Engineer: The target is a helix-turn-helix (HTH_XRE) domain protein from an uncultured Caudovirales phage: METTTQAAIRVIREKAERSGFTLSDVAYAAGVDKAQVSRWSTGKVTPLYSAVIKLQEACDALVEVRLAQLQKEREQ

The starting design is a 92-residue minibinder: SDEELRELYHRFLREAKRDPSSPEVRRLAERLARRLLAEVGDPEVALAAFRIGFRSALADHPEVRRDPRRVAEARRVFRSVLEDVAARRAAQ

Computed backbone of the complex, before any changes:
Amino acid sequence: METTTQAAIRVIREKAERSGFTLSDVAYAAGVDKAQVSRWSTGKVTPLYSAVIKLQEACDALVEVRLAQLQKEREQ
Amino acid sequence: SDEELRELYHRFLREAKRDPSSPEVRRLAERLARRLLAEVGDPEVALAAFRIGFRSALADHPEVRRDPRRVAEARRVFRSVLEDVAARRAAQ
């Protein structure tokens, strides 16, 4: 059974993947060790809420960067 | 190290407070860009990482944070420099 934290990380991963980024990319942008994020996603370790917030912010930044790049390319 | 990178963000913000278009801001932006690209390679991931680190450092620079034009210009300068550094690395 998936915990609330595992679900949040899965949603983050799915959002990043729709823009072509991996969860590892999200972890790096957030300044979080990717092995640690893997342990959180499988439920082996429960992260602090603040760590999940950092992952969400990083995911949003990646998506925003990708959208801005695509818009720039359309205008050229 | 993380401490060196954090220090670069603060130096970048101190110089951006004076003049975000200055040669010194561009030089610090280049150091940040090279440091981030050395670890990930992907400029989009590096730019996202910059946005997070820059935002975190802004908490200690309220004069810059409260000036949206200065914040936007500093971010634009970094993005421009990052694109240049990435292009030079790809050409090698």

How does it sit?

Analyst: Every structure and binding effect here is a model's prediction, not an experimental finding. The binder's third helix lies across a mostly helical face of the target. Along it, Glu44 pairs with target Arg66, Val45 meets target Phe21, Asp25 and Leu62, and Leu47 rests on target Val65. Binder Ala48, Ala49, Arg51 and Ile52 continue the strip. From the second helix, Glu39 and Val40 lean on target Tyr28, and from the fifth, Glu83 pairs with target Lys72.

Engineer: Would arginine 51 to methionine hurt the binder's grip?

Analyst: No, it is predicted to improve it. The arginine forms a salt bridge with target Glu64, while methionine lies against both Glu64 and Ala61. Nonpolar packing may be worth more here than the charge pair. At target Tyr28, binder Leu36 gains a backbone hydrogen bond and Glu39 loses its hydrogen bond. Met51 enters the working design.

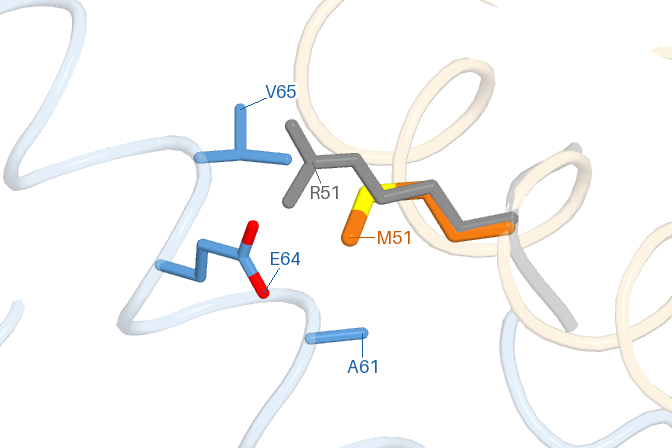
Arginine 51 to methionine beside target Ala61, Glu64 and Val65, with the old side chain gray, the new one orange and target residues blue. Dashes in these pictures mark polar contacts in a single prediction; the text counts only contacts that most of the models share.

Engineer: Are leucine 36 to valine, leucine 47 to serine and arginine 55 to methionine, together, bad news for binding?

Analyst: Yes, predicted binding suffers badly, and the mutant has no reliable placement on the target. In the working design, Leu36 bonds to target Tyr28, Leu47 covers target Val65 and Arg55 only grazes target Glu57. Shrinking both leucines could cost packing, but no single mutation can be blamed.

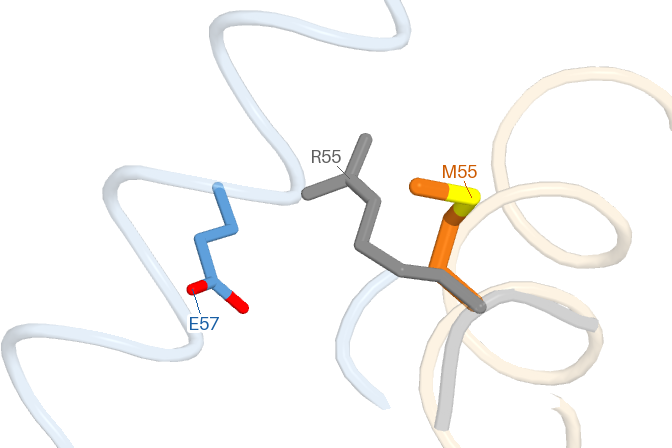
Arginine 55 to methionine near target Glu57, with the mutant laid onto the earlier pose.

Engineer: Does isoleucine 52 to valine make a stronger or weaker binder than the working design?

Analyst: Stronger, by prediction. Isoleucine touches target Glu57, Ala58 and Ala61, whereas valine keeps Ala58 and meets Lys54. Being one carbon smaller, it may let the helix settle more comfortably. Val52 joins Met51 in the working design.

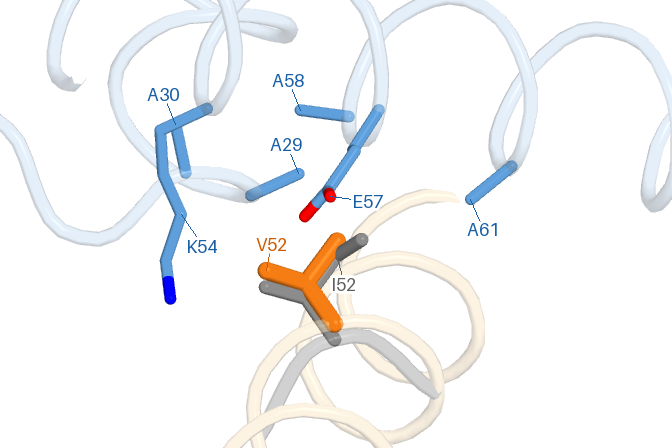
Isoleucine 52 to valine among target Ala29, Ala30, Lys54, Glu57, Ala58 and Ala61.

Engineer: Would leucine 32 to isoleucine loosen the hold?

Analyst: No, modelled binding holds steady. Neither side chain makes lasting contact with the target, and the two are chemically alike. Leu32 stays.

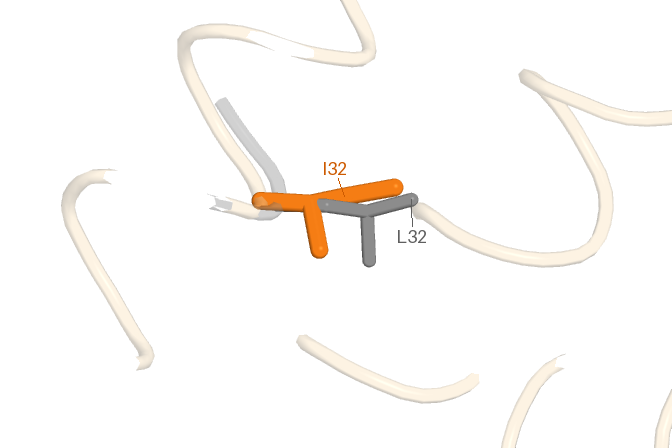
Leucine 32 to isoleucine, with no target residue close enough to draw.

Engineer: Is serine 56 to glutamate bad news?

Analyst: No, the prediction is neutral. Serine hardly reaches target Lys54, and glutamate forms a salt bridge with it. A charge pair at the edge of the site may only just repay the cost of shedding water. Ser56 is kept.

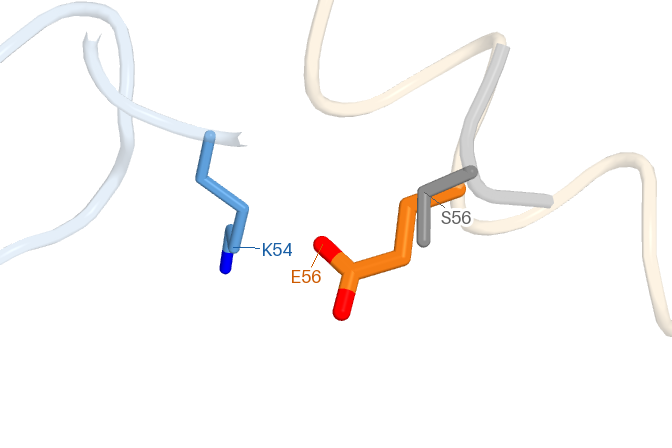
Serine 56 to glutamate beside target Lys54.

Engineer: Stronger or weaker with leucine 36 to valine, alanine 48 to tyrosine and glutamate 83 to alanine?

Analyst: Far weaker in the prediction, with no dependable pose. Binder Ala48 normally sits against target Ala61 and Leu62, where a tyrosine ring may not fit. But the mutant also removes the partner of target Lys72 and alters the residue bonded to target Tyr28, so the cause stays open.

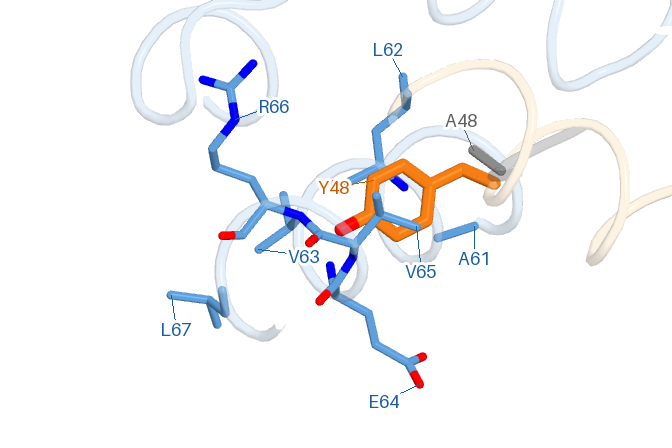
Alanine 48 to tyrosine near target Ala61 through Leu67, with the mutant laid onto the earlier pose.

Engineer: Would combining valine 45 to phenylalanine, alanine 49 to valine and arginine 79 to methionine hurt?

Analyst: Yes, it is expected to weaken binding sharply, and the docking becomes uncertain. Binder Val45 nestles among target Phe21, Asp25, Tyr28 and Leu62, and Ala49 faces target Tyr28 and Ala29. Enlarging both plausibly crowds the site. Binder Arg79 only brushes target Gln69 and Lys72, though its share can't be separated.

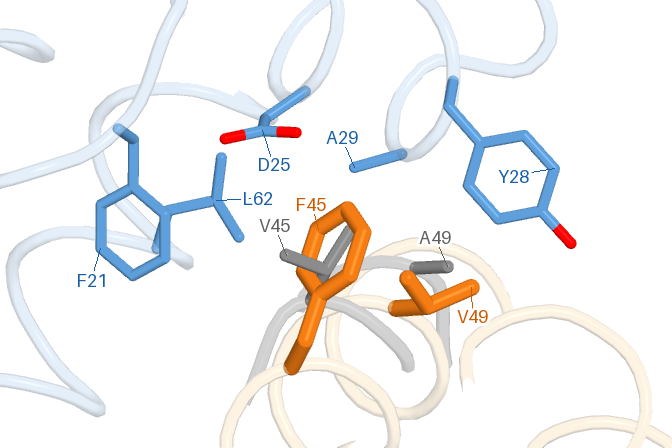
Valine 45 to phenylalanine and alanine 49 to valine beside target Phe21, Asp25, Tyr28, Ala29 and Leu62.

Engineer: Does leucine 36 to tyrosine spell trouble?

Analyst: Yes, computed binding suffers. The new ring lies against target Tyr28, but the backbone hydrogen bond to that residue goes, as does binder Val45's contact with it. The added bulk may disturb how Tyr28 is cradled. Leu36 remains.

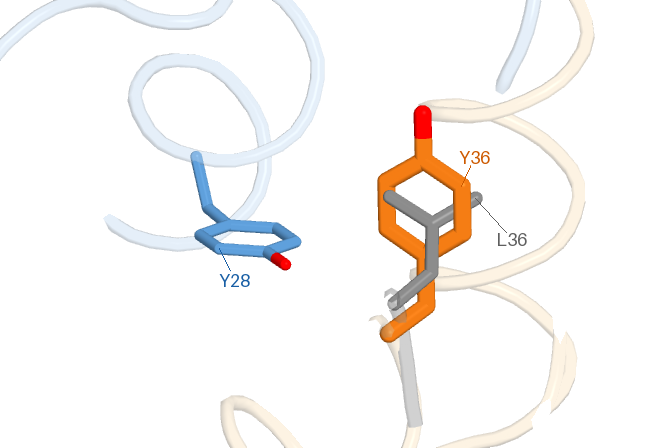
Leucine 36 to tyrosine beside target Tyr28.

Engineer: Is the leucine 47 to tyrosine mutant stronger or weaker?

Analyst: Much weaker, as modelled. Both side chains rest on target Val65, so the contacts don't explain the drop. A large, rigid ring may be awkward there.

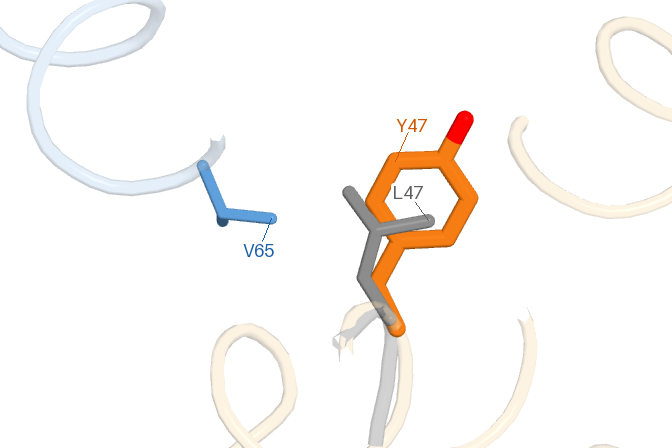
Leucine 47 to tyrosine beside target Val65.

Engineer: Would valine 40 to tryptophan, glutamate 44 to lysine and valine 45 to methionine hurt the grip?

Analyst: Yes, the predicted loss is large, and no convincing pose emerges. Lysine would put a positive charge where glutamate pairs with target Arg66, and both valines, which touch target Tyr28, become bulkier. Any of these could contribute.

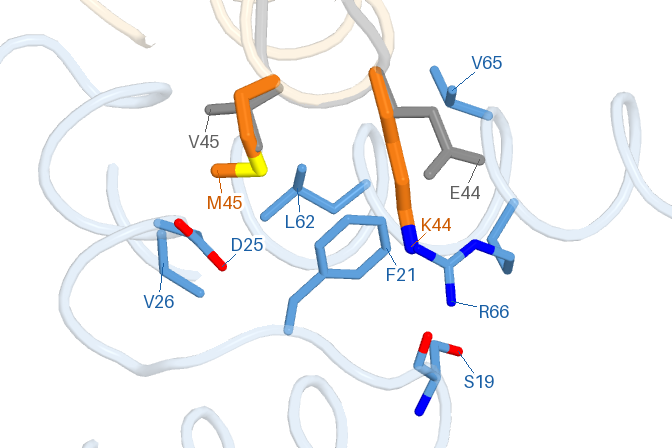
Valine 45 to methionine and glutamate 44 to lysine near target Phe21, Asp25, Leu62, Val65 and Arg66, with the mutant laid onto the earlier pose.

Engineer: Is valine 45 to arginine bad news?

Analyst: Yes, expected binding falls steeply. Arginine gains a salt bridge with target Asp25 but brings its charge close to the likewise positive target Arg66. The binder shifts, Leu36 and Ala49 lose their links to target Tyr28, and Glu44 leaves target Phe21. The long, charged side chain seems a poor fit for valine's niche.

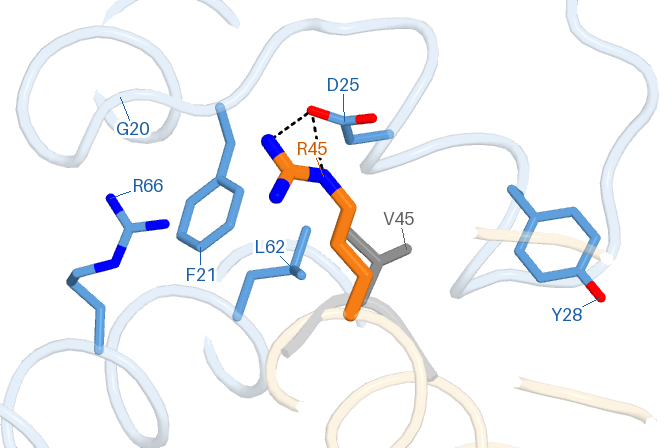
Valine 45 to arginine among target Gly20, Phe21, Asp25, Tyr28, Leu62 and Arg66.

Engineer: Which way does alanine 49 to leucine go, stronger or weaker?

Analyst: Far weaker, the prediction says. Leucine still meets target Tyr28 and Ala29, but the binder moves. Its Val40 comes off Tyr28, Glu44 comes off target Phe21, and Leu36 loses its backbone bond. New contacts, including a salt bridge from binder Glu39 to target Lys34, don't compensate. There appears to be little room beyond alanine's methyl group.

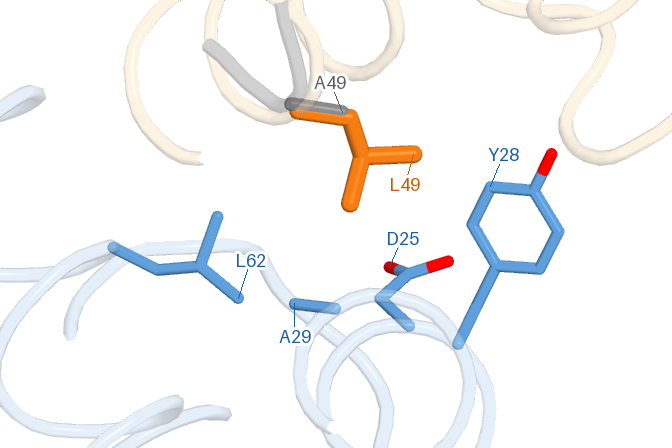
Alanine 49 to leucine near target Asp25, Tyr28, Ala29 and Leu62, with the old binder laid onto the new pose.

Engineer: Would leucine 47 to isoleucine, alanine 48 to methionine and methionine 51 to histidine do harm?

Analyst: Yes, they are predicted to weaken binding greatly, leaving no trustworthy pose. These positions cover target Ala61, Leu62, Glu64 and Val65. Crowding at binder position 48 would fit the earlier mutant with tyrosine there, but neither isolates it.

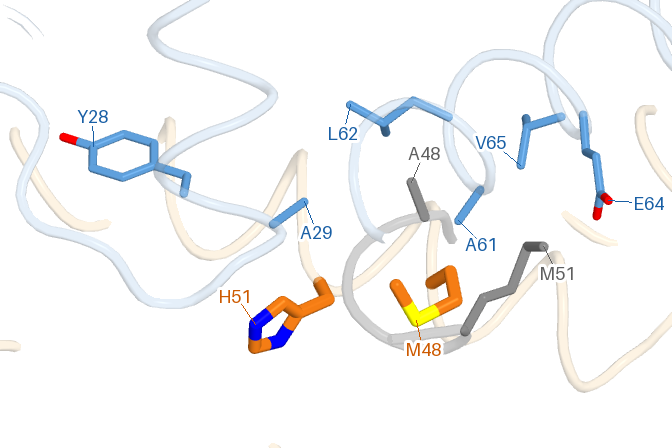
Alanine 48 to methionine and methionine 51 to histidine near target Tyr28, Ala29, Ala61, Leu62, Glu64 and Val65.

Engineer: Is valine 45 to methionine, on its own, bad news?

Analyst: Yes, modelled binding suffers heavily. Methionine keeps target Asp25 and Tyr28 but loses Phe21 and Leu62, and binder Ala49 parts from Tyr28. Since this side chain is uncharged, the position seems to demand a compact shape as well as nonpolar chemistry.

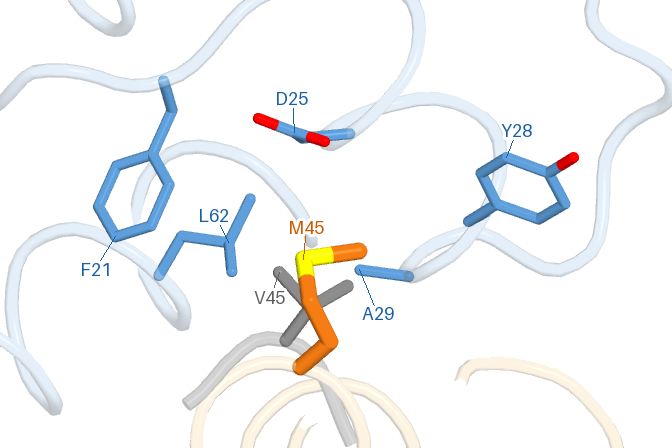
Valine 45 to methionine among target Phe21, Asp25, Tyr28, Ala29 and Leu62.

Engineer: Does glutamate 39 to phenylalanine bind more strongly or more weakly?

Analyst: Much more weakly, by prediction. In the current working design, glutamate again hydrogen-bonds to target Tyr28 while lying against it. Phenylalanine keeps the contact but cannot make the bond, which suggests that a polar partner matters here.

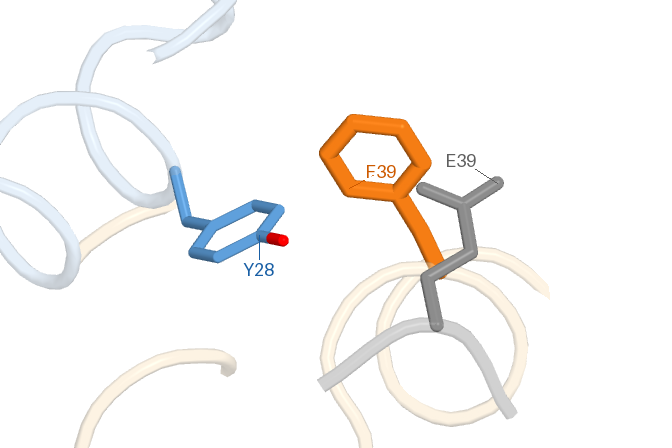
Glutamate 39 to phenylalanine beside target Tyr28.

Engineer: Would leucine 36 to phenylalanine hurt?

Analyst: Yes, it should weaken binding, according to the model. Like tyrosine, it touches target Tyr28 and gives up the backbone hydrogen bond. The similar result points to the ring itself more than tyrosine's hydroxyl.

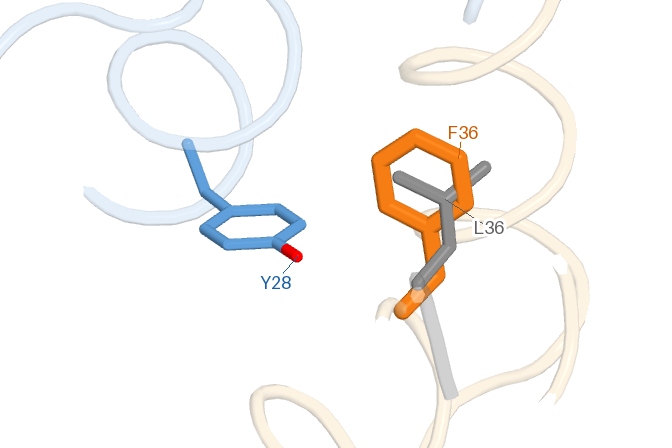
Leucine 36 to phenylalanine beside target Tyr28.

Engineer: Is glutamate 44 to valine bad news?

Analyst: Yes, computed binding drops a long way. Valine still touches target Phe21 and Val65, but the salt bridge with target Arg66 is gone. That charge pair looks important, though valine's poorer fit in helices may add to the loss.

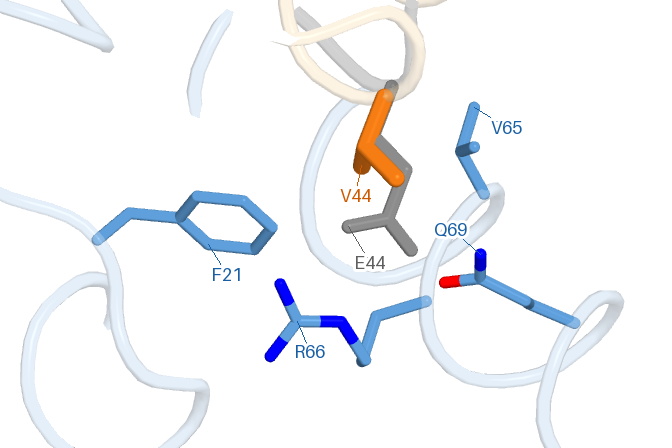
Glutamate 44 to valine near target Phe21, Val65, Arg66 and Gln69.

Engineer: Stronger or weaker with phenylalanine 12 to isoleucine, leucine 13 to alanine and leucine 47 to glutamate?

Analyst: Stronger, in the prediction. Binder positions 12 and 13, in the first helix, make no lasting target contact before or after, and glutamate rests on target Val65 as leucine does. Binder Leu36 trades its backbone bond for packing against target Tyr28, Val45 leaves Tyr28, and Met51 leaves target Glu64. These contacts don't explain the gain, and no one mutation can take the credit. All three are carried forward.

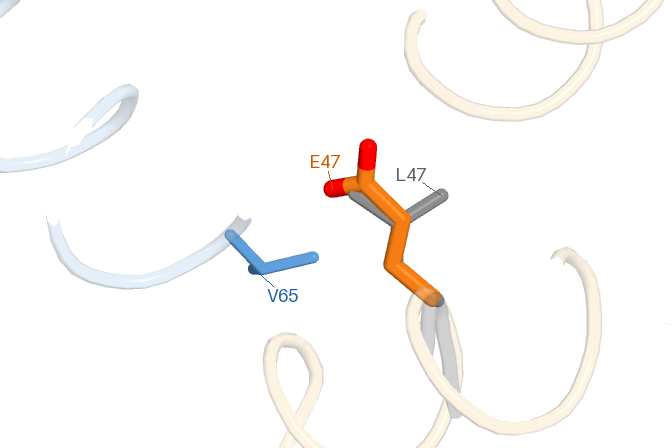
Leucine 47 to glutamate beside target Val65.

Engineer: Which design comes out best overall?

Analyst: That last mutant, with Ile12, Ala13, Glu47, Met51 and Val52. It is predicted to bind far better than the start, with a confidently modelled interface: SDEELRELYHRIAREAKRDPSSPEVRRLAERLARRLLAEVGDPEVAEAAFMVGFRSALADHPEVRRDPRRVAEARRVFRSVLEDVAARRAAQ

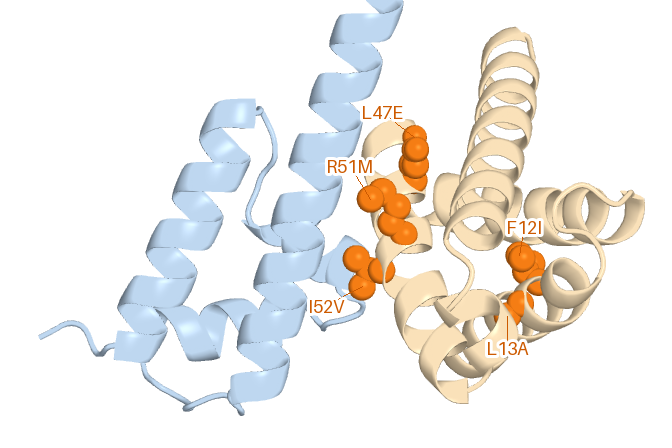
The final complex, with the target pale blue, the binder pale orange and the side chains that differ from the start as orange spheres.

Engineer: So what does this target want from a binder?

Analyst: The predictions favor a close-fitting helix with small nonpolar side chains at its center. That means binder Val45 against target Phe21, Asp25 and Leu62, Ala49 against target Tyr28 and Ala29, and probably Ala48 against target Ala61 and Leu62, though that position only changes in combination. Further along, they prefer methionine at binder position 51, over target Ala61, and valine at 52, by target Lys54 and Ala58.

They also favor particular polar partners: binder Glu44 for target Arg66, and Glu39 for target Tyr28, with binder Leu36 and Val40 packed around that ring. Binder Arg75 and Glu83 pair with target Glu64 and Lys72 in the final model, but their individual worth is unknown. Glutamate is accommodated at binder position 47, at least alongside the first-helix mutations.

What the predictions disfavor is extra bulk at binder positions 45 and 49, aromatic rings at 36, 39 and 47, and losing the acid at 44. A new salt bridge is no guarantee of a predicted gain, especially if it disturbs the close fit.